The target is a DUF218 domain-containing protein from Bacteroidota, modelled with this sequence: MKTIKFLIYIGISWFSIHELYTIFDGIFSQPQKSEFAIIFGNTVNEDGTLSRRLEERVKKGLELYKSNTVEKLFVSGGLGKEGHYEGQKMAEYLIHKGVPANAIFIDDEGNTSWLTALNFKKQFPNCKSVVVVSQFYHITRSKLAFRKIDIDQVSGASPNYFEWRDLYGLFREFFGFYKYYFILSFDH

The starting binder is a nanobody (VHH): QVQLVESGGGLVQAGGSLRLSCAASGFTFSIFMEAWYRQAPGKEREWVAAIDPTDDITRYADSVKGRFTISRDNAKNTVYLQMNSLKPEDTAVYYCNVITRRGRYLLDSYWGQGTQVTVSA

A model of the two together, with the target as the first chain:
């Protein structure tokens, strides 16, 4: 009985420490000068406009480009429920904001963070530096994915934007992180 | 080789209308986006309107919304800009821009040489 209670306390403590690390890592991430920003997809509305969550994510990537923190943008996201390719709609937004087409690269098949990393590595096998751009709770796992494909310098950036459903995303990221940590290591 | 030929520019009085055309030829890649830009003397080139040929969704700059309409004739591979209720501040060189998607990841951008639109008071 005491041994089971002790193991439960260790588990809760580890979960809490990990979640706090994930929050800190995402909110206080400091993007480093890099070749690419990697922008992960999210909902595109039925009318083809970016959802607020996705728009804030793309604005962060645009900020990195305009400040010369990154040279190029890799936008990754597949077909959403609303009938729009998320990568395509992100690219249209960036072009409208003045980013040259030759600085933007689209991945319409990046349905998971790991697929995005694999597709990026196939296209840019010699790239050594990236900034992953996503909501704060996703930064830690996204950085792990890009380190697993042997990118030397991986930093993160998140928009200053919060929704209450982000707490559910944060909860799920604990399990997503250890899935990536163990399964990707084993498979490779 | 991709060629873009704009036409339909000219001199018009304020309140009038013009229709610009951009005939595209020489490409076999899928079209990602088609757009019109304009550049007034002494100013930076600005985006005016765009169309995504996959879902026909159009976008407009606030300064032209409600007055300009972008459209596409797939059979002729031609993009149009219908400009109504023209104002002197619409005076500019109008450029056609076509962005193609090459393979899975790459975008290529092509520009026309421009057509002059002059709107007199």

The site spans a target helix bearing Gln88, Lys89, Glu92 and Ile95, and a strand whose hydrophobic Ile104, Phe105 and Ile106 lead into the acidic Asp107, Asp108 and Glu109. The nanobody's CDR1 and CDR2 loops mainly face the helix, while CDR3 lies along the strand. Numbering is sequential along each chain and follows no antibody scheme. Every structure and outcome here is a computed view of the interface, not a laboratory measurement.

The starting design serves as the running best, and the first variant applies Y105I. In CDR3, Tyr105 rests against target Phe74, Asp107, Asn119 and Gln123 and shares a backbone hydrogen bond with target Ile106. Predicted affinity falls. Isoleucine keeps the backbone bond, but its packing is limited to target Phe105 and Gln123. A short, branched side chain probably cannot cover the surface that the ring spans.

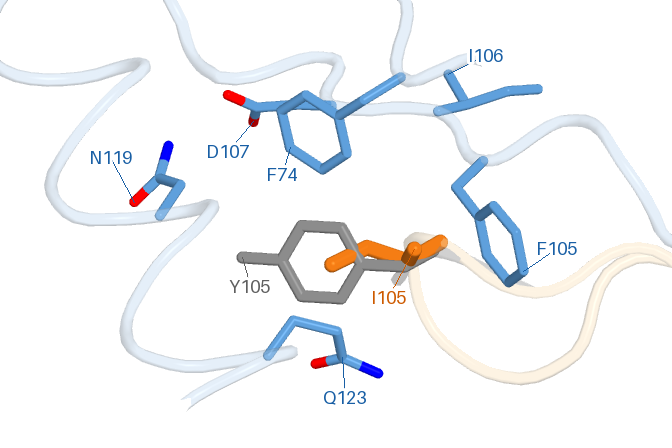
Y105I is shown with the old side chain in gray, the new one in orange, and target residues, including Phe74, Phe105 and Gln123, in blue. Each close-up shows one of several predicted models, with close polar atoms joined by dashes; some don't hold up in repeat predictions, and the text doesn't count them.

F32I/D55Y alters two loops. Phe32 in CDR1 lies against target Gln88, Ala91, Glu92 and Ile106, while Asp55 in CDR2 forms a hydrogen bond with target His84 and a salt bridge with Lys89. Predicted binding is far weaker. Ile32 reaches only target Gln88, Tyr55 merely leans on His84, and binder Asp52 loses its hydrogen bond to Gln88. Lost packing and lost charge pairing may both contribute.

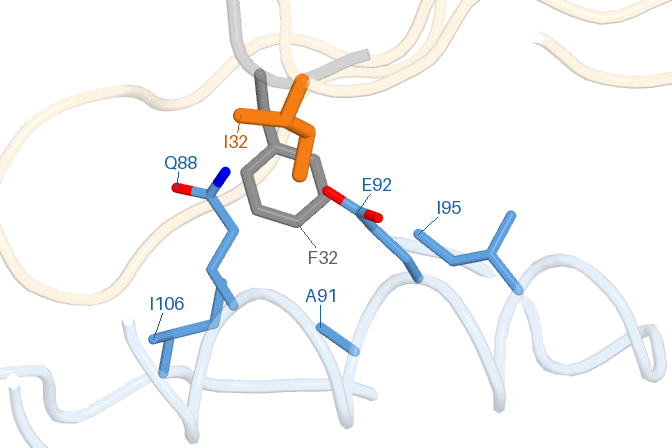
F32I appears beside target Gln88, Ala91, Glu92 and Ile106.

D55F replaces only the aspartate that engages target His84 and Lys89. The modelled interaction gets weaker. Phenylalanine just grazes target Tyr85 and can make neither polar bond, which suggests that hydrophobic bulk is a poor substitute for the carboxylate here.

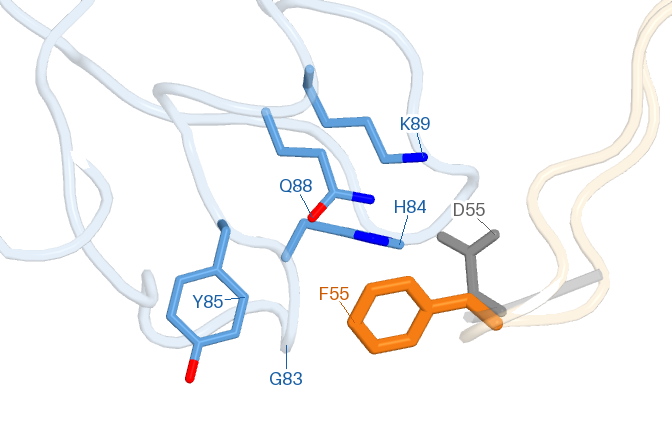
D55F is shown near target His84, Tyr85 and Lys89.

Y105H puts a smaller ring in place of the tyrosine that covers target Phe74, Asp107, Asn119 and Gln123. Predicted affinity is essentially unchanged, so the running best keeps tyrosine. Histidine retains that packing except at Asn119, and adds packing on target Ile106 and a hydrogen bond to its backbone. A flat, polar ring seems to do much the same job as the original.

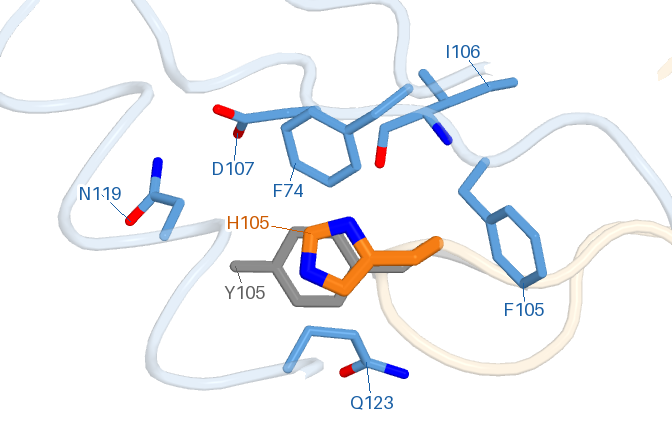
Y105H is drawn with target Phe74, Ile106, Asp107 and Gln123.

L107I shifts the branch point of a CDR3 side chain that sits on target Ala101, Ile104 and Ile106. The variant is expected to bind about equally well and is not adopted. Isoleucine meets the same hydrophobic patch, apparently an adequate fit, although binder Asp55 loses its bond to target His84 and binder Ile99 its contact with target Ala101.

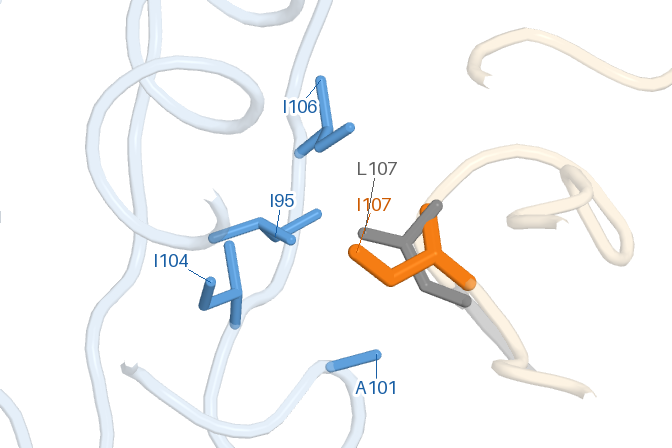
L107I is shown against target Ala101, Ile104 and Ile106.

M33L/T54R/R104K makes a replacement in each CDR. Binder Met33 contacts target Glu92 and Ile95, Thr54 hardly reaches target Gln88, and Arg104 pairs with target Glu109. Predicted affinity rises, and this variant becomes the running best. Leu33 keeps the methionine's partners, and Lys104 keeps the salt bridge while also packing against Glu109. Arg54 now lies along target Tyr85 and Gln88, hydrogen-bonds to Gln88 and forms a salt bridge with Asp108. Its reach and charge offer a plausible explanation, but the variant does not separate the three effects.

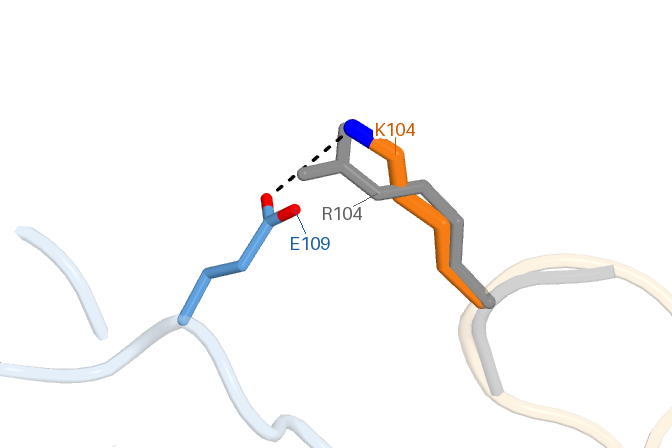
R104K is shown next to target Glu109.

D55N/L106I/S109R is built on this new running best. Binder Asp55 bonds to target His84 and Lys89; in CDR3, Leu106 contacts target Phe105 and Ser109 brushes target Ala101. The combination is predicted to destabilize the complex greatly. The binder can no longer be placed reliably, so there are no new contacts to interpret. Neutralizing the partner of target Lys89 is one possible cause.

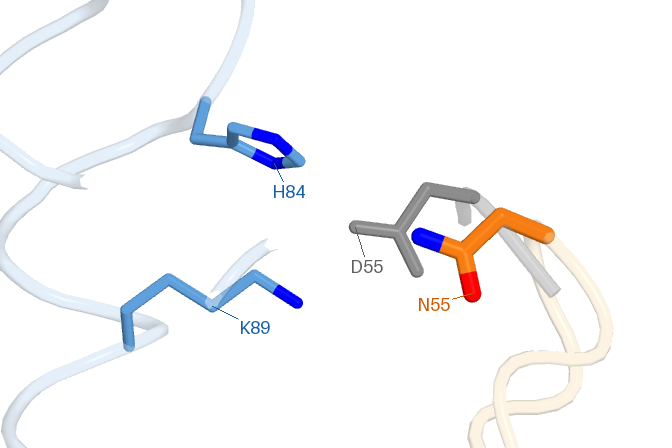
D55N is drawn with target His84 and Lys89.

A50L/R101G/K104Y replaces Ala50 in CDR2, which touches target His96, and two basic CDR3 residues. Arg101 lies on target Ile106 and pairs with Asp108, while binder Lys104 pairs with target Glu109. Predicted affinity falls sharply. Neither Leu50 nor Gly101 holds a lasting contact, and Tyr104 rests on target Asp107 and Glu109, with a backbone bond to Ile106. Losing the salt bridges to this acidic stretch is probably costly, and glycine may also loosen the loop.

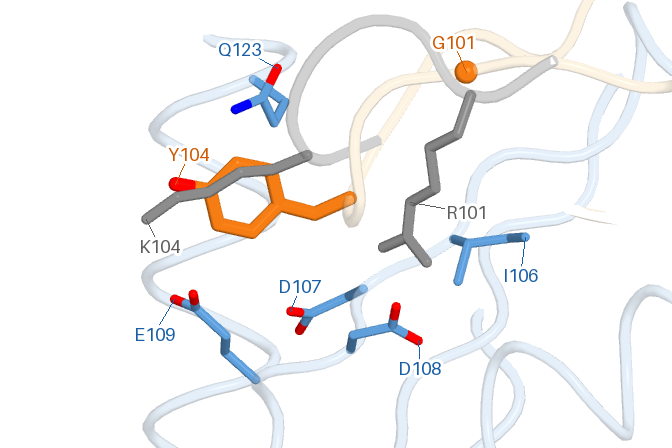
K104Y and R101G appear alongside target Ile106, Asp107, Asp108 and Glu109.

R54V/D55S changes adjacent CDR2 residues: the arginine that engages target Tyr85, Gln88 and Asp108, and the aspartate that engages His84 and Lys89. This variant is expected to be a weaker binder. Val54 finds no stable partner, Ser55 only skims target Lys89, and binder Leu33 and Asp52 lose contacts too. Short, neutral side chains seem unable to sustain this polar network.

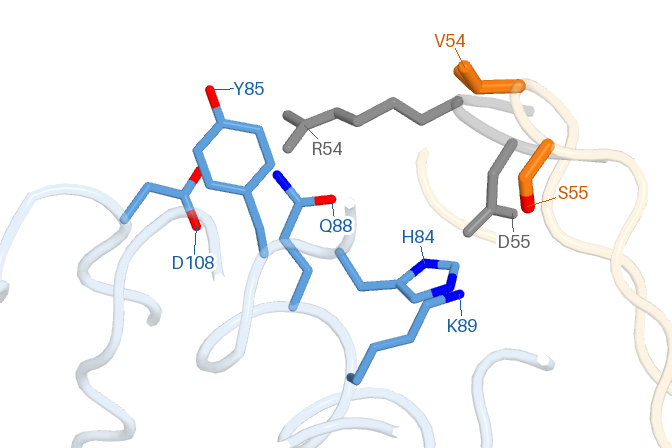
R54V and D55S are shown with target His84, Tyr85, Gln88, Lys89 and Asp108.

L107I is now applied to the M33L/T54R/R104K background, where the leucine still sits on target Ala101, Ile104 and Ile106. This time predicted binding is weaker. Isoleucine keeps those partners, but binder Phe32 and Asp52 lose their packing on target Glu92, and binder Ile99 leaves target Ala101. The altered branching may shift how the nanobody sits, at a cost that depends on the surrounding sequence.

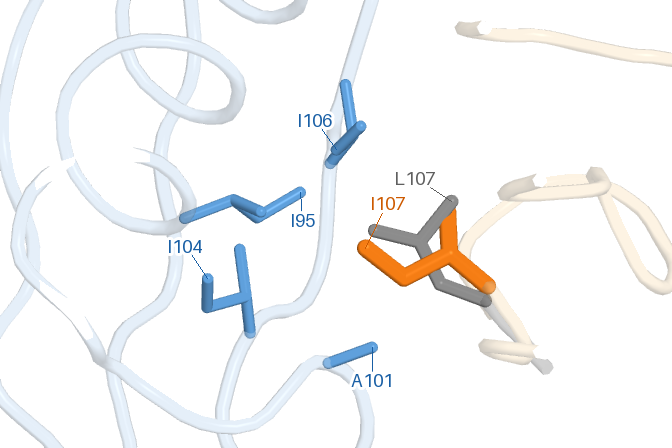
L107I is drawn among target Ile95, Ala101, Ile104 and Ile106.

I99N/Y105W makes one CDR3 residue polar and enlarges another. Ile99 contacts target Ile95 and Ala101, and Tyr105 occupies its surface by target Phe74 and Gln123. The modelled interaction gets much weaker. Asn99 retains only Ile95, while tryptophan keeps the backbone bond but packs against Gln123 alone. Binder Phe32 trades target Ala91 and Ile106 for Ile95, hinting at a wider rearrangement that either replacement could cause.

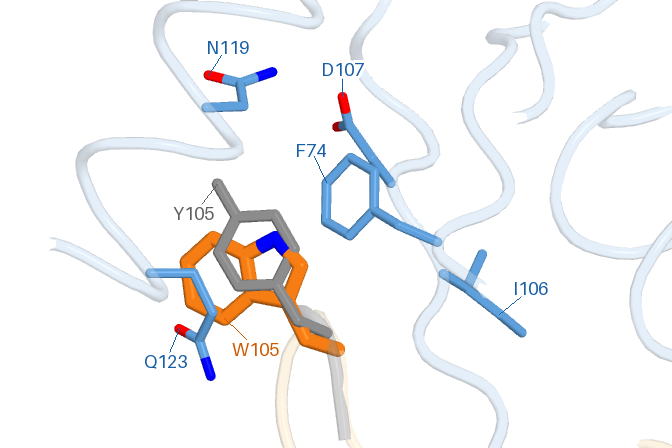
Y105W is shown with target Phe74, Ile106, Asp107 and Gln123.

I99N/R101L/L107I also stays within CDR3. Ile99 and Leu107 cover the patch around target Ala101, and binder Arg101 meets target Ile106 and Asp108. Predicted affinity falls. Ile107 keeps the leucine's partners and Leu101 packs against target Gln88 and Ile106, but the arginine's salt bridge is gone and Asn99 scarcely reaches target Ala101. The new packing probably fails to repay the lost charge and hydrophobic cover.

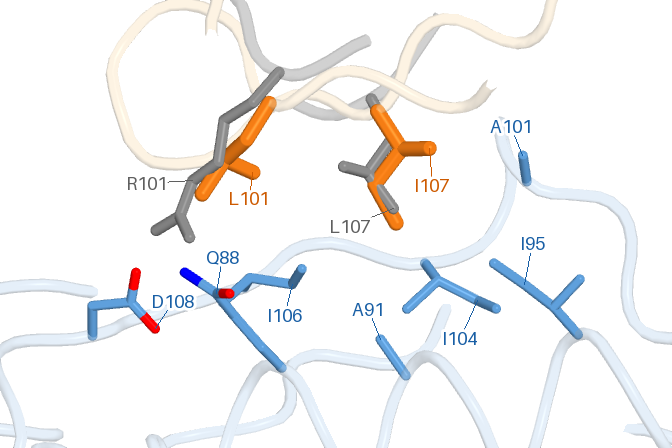
L107I and R101L appear with target Gln88, Ala101, Ile104, Ile106 and Asp108.

P53A replaces a CDR2 proline that has no persistent contact with the target. It is predicted to stabilize the complex and joins the running best. Alanine has no persistent contact either, so the contacts do not explain the gain. Releasing proline's backbone constraint might let the neighbouring binder residues settle more comfortably.

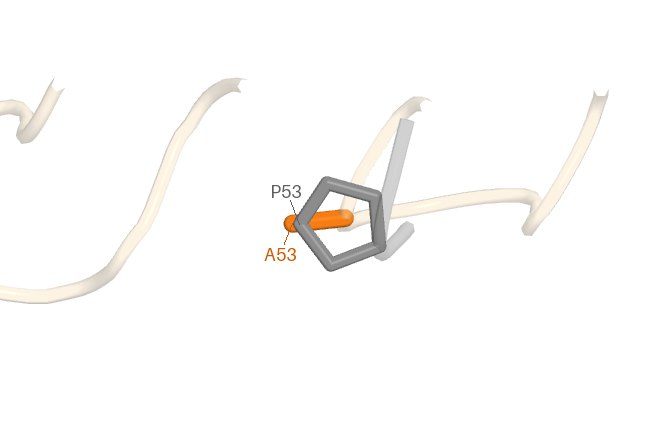
P53A is shown with no target residue close enough to be drawn.

F32T/I99A/Y105M replaces three of the binder's packing residues. Phe32 here touches target Gln88, Glu92 and Ile106, Ile99 touches target Ile95 and Ala101, and Tyr105 covers target Phe74, Asp107, Asn119 and Gln123. The variant is expected to be a far weaker binder. Methionine preserves the tyrosine's partners, whereas Thr32 and Ala99 make only glancing contact and binder Arg54 loses hold of Gln88. This points toward the two shortened side chains, though neither is tested alone.

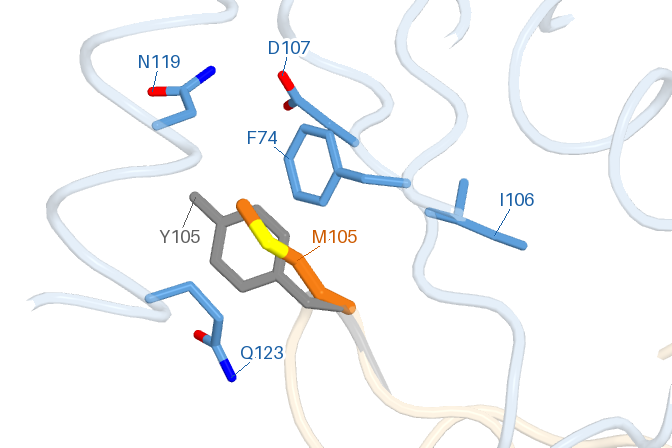
Y105M is drawn beside target Phe74, Ile106, Asp107, Asn119 and Gln123.

Y105I returns in the running best that carries Ala53, where the tyrosine has the same partners. Once more, predicted binding is weaker. Isoleucine contacts target Phe105, Gln123 and Phe124, missing Phe74, Asp107 and Asn119, and now also lacks the backbone bond to target Ile106. A loss in two backgrounds supports the inference that its shape suits this surface poorly.

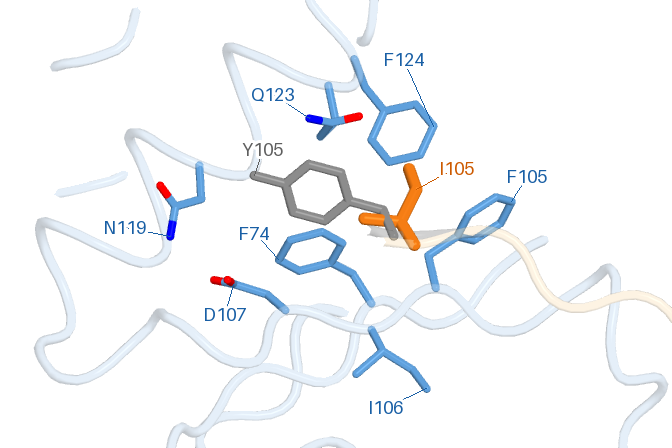
Y105I is shown among target Phe74, Phe105, Ile106, Gln123 and Phe124.

D52S/L106S introduces two serines. Asp52 in CDR2 hydrogen-bonds to target Gln88 and pairs with Lys89, while lying against the similarly charged Glu92; Leu106 in CDR3 contacts target Phe105. The modelled interaction gets stronger, and both replacements are kept. Ser52 hydrogen-bonds to Gln88 and Glu92, and Ser106 still touches Phe105, which binder Tyr105 now contacts as well. Exchanging charge repulsion for a hydrogen bond plausibly outweighs the lost salt bridge, although L106S may share the credit.

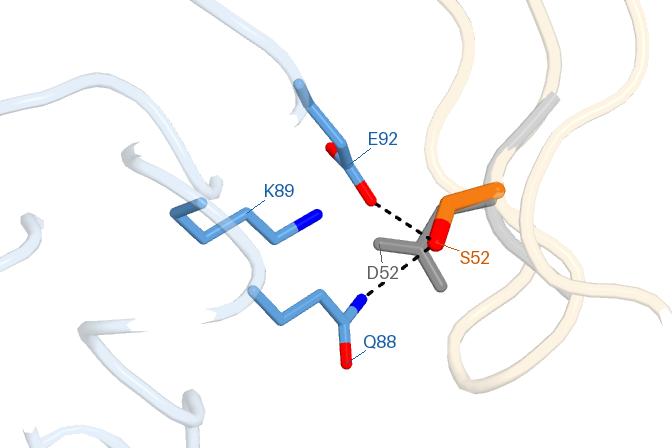
D52S is shown with target Gln88, Lys89 and Glu92.

The best design overall carries M33L/D52S/P53A/T54R/R104K/L106S. Its interface is modelled with confidence, and its predicted binding is far stronger than that of the starting nanobody. Its sequence is: QVQLVESGGGLVQAGGSLRLSCAASGFTFSIFLEAWYRQAPGKEREWVAAISARDDITRYADSVKGRFTISRDNAKNTVYLQMNSLKPEDTAVYYCNVITRRGKYSLDSYWGQGTQVTVSA

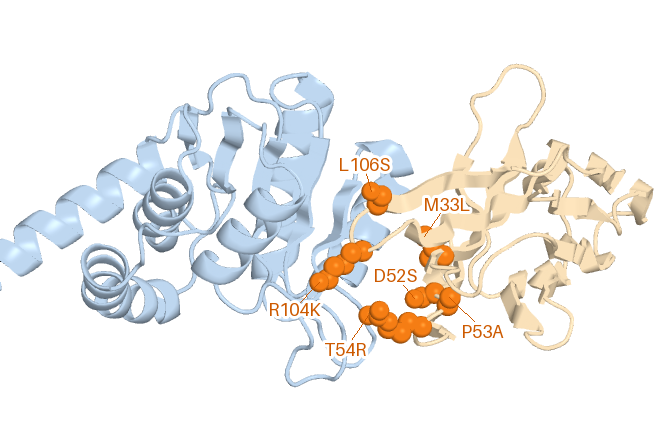
The whole final complex shows the target in pale blue and the binder in pale orange, with side chains that differ from the start as orange spheres.

Against this target, the predictions favor hydrophobic packing bordered by well-matched polar groups. Binder Phe32, Leu33, Ile99 and Leu107 supply substantial nonpolar side chains for the surface around target Ile95, Ala101 and Ile106, and framework Trp47 rests on target His96. Binder position 105 does best with a tyrosine-like ring, histidine being comparable, and with its backbone bonded to the target strand.

Around that core, the favored design sets basic residues at binder positions 54, 101 and 104 against target Asp108 and Glu109, and an aspartate at 55 against target His84 and Lys89. It has a small, neutral hydrogen-bonding residue at binder position 52, beside target Glu92, and alanine in preference to proline at 53. The predictions argue against isoleucine at binder position 105 or a bulky aromatic at 55, and show no benefit from isoleucine at 107. On the less direct evidence of combined replacements, they also discourage shrinking binder Phe32 or Ile99, or removing the positive charges that face the target's acidic stretch.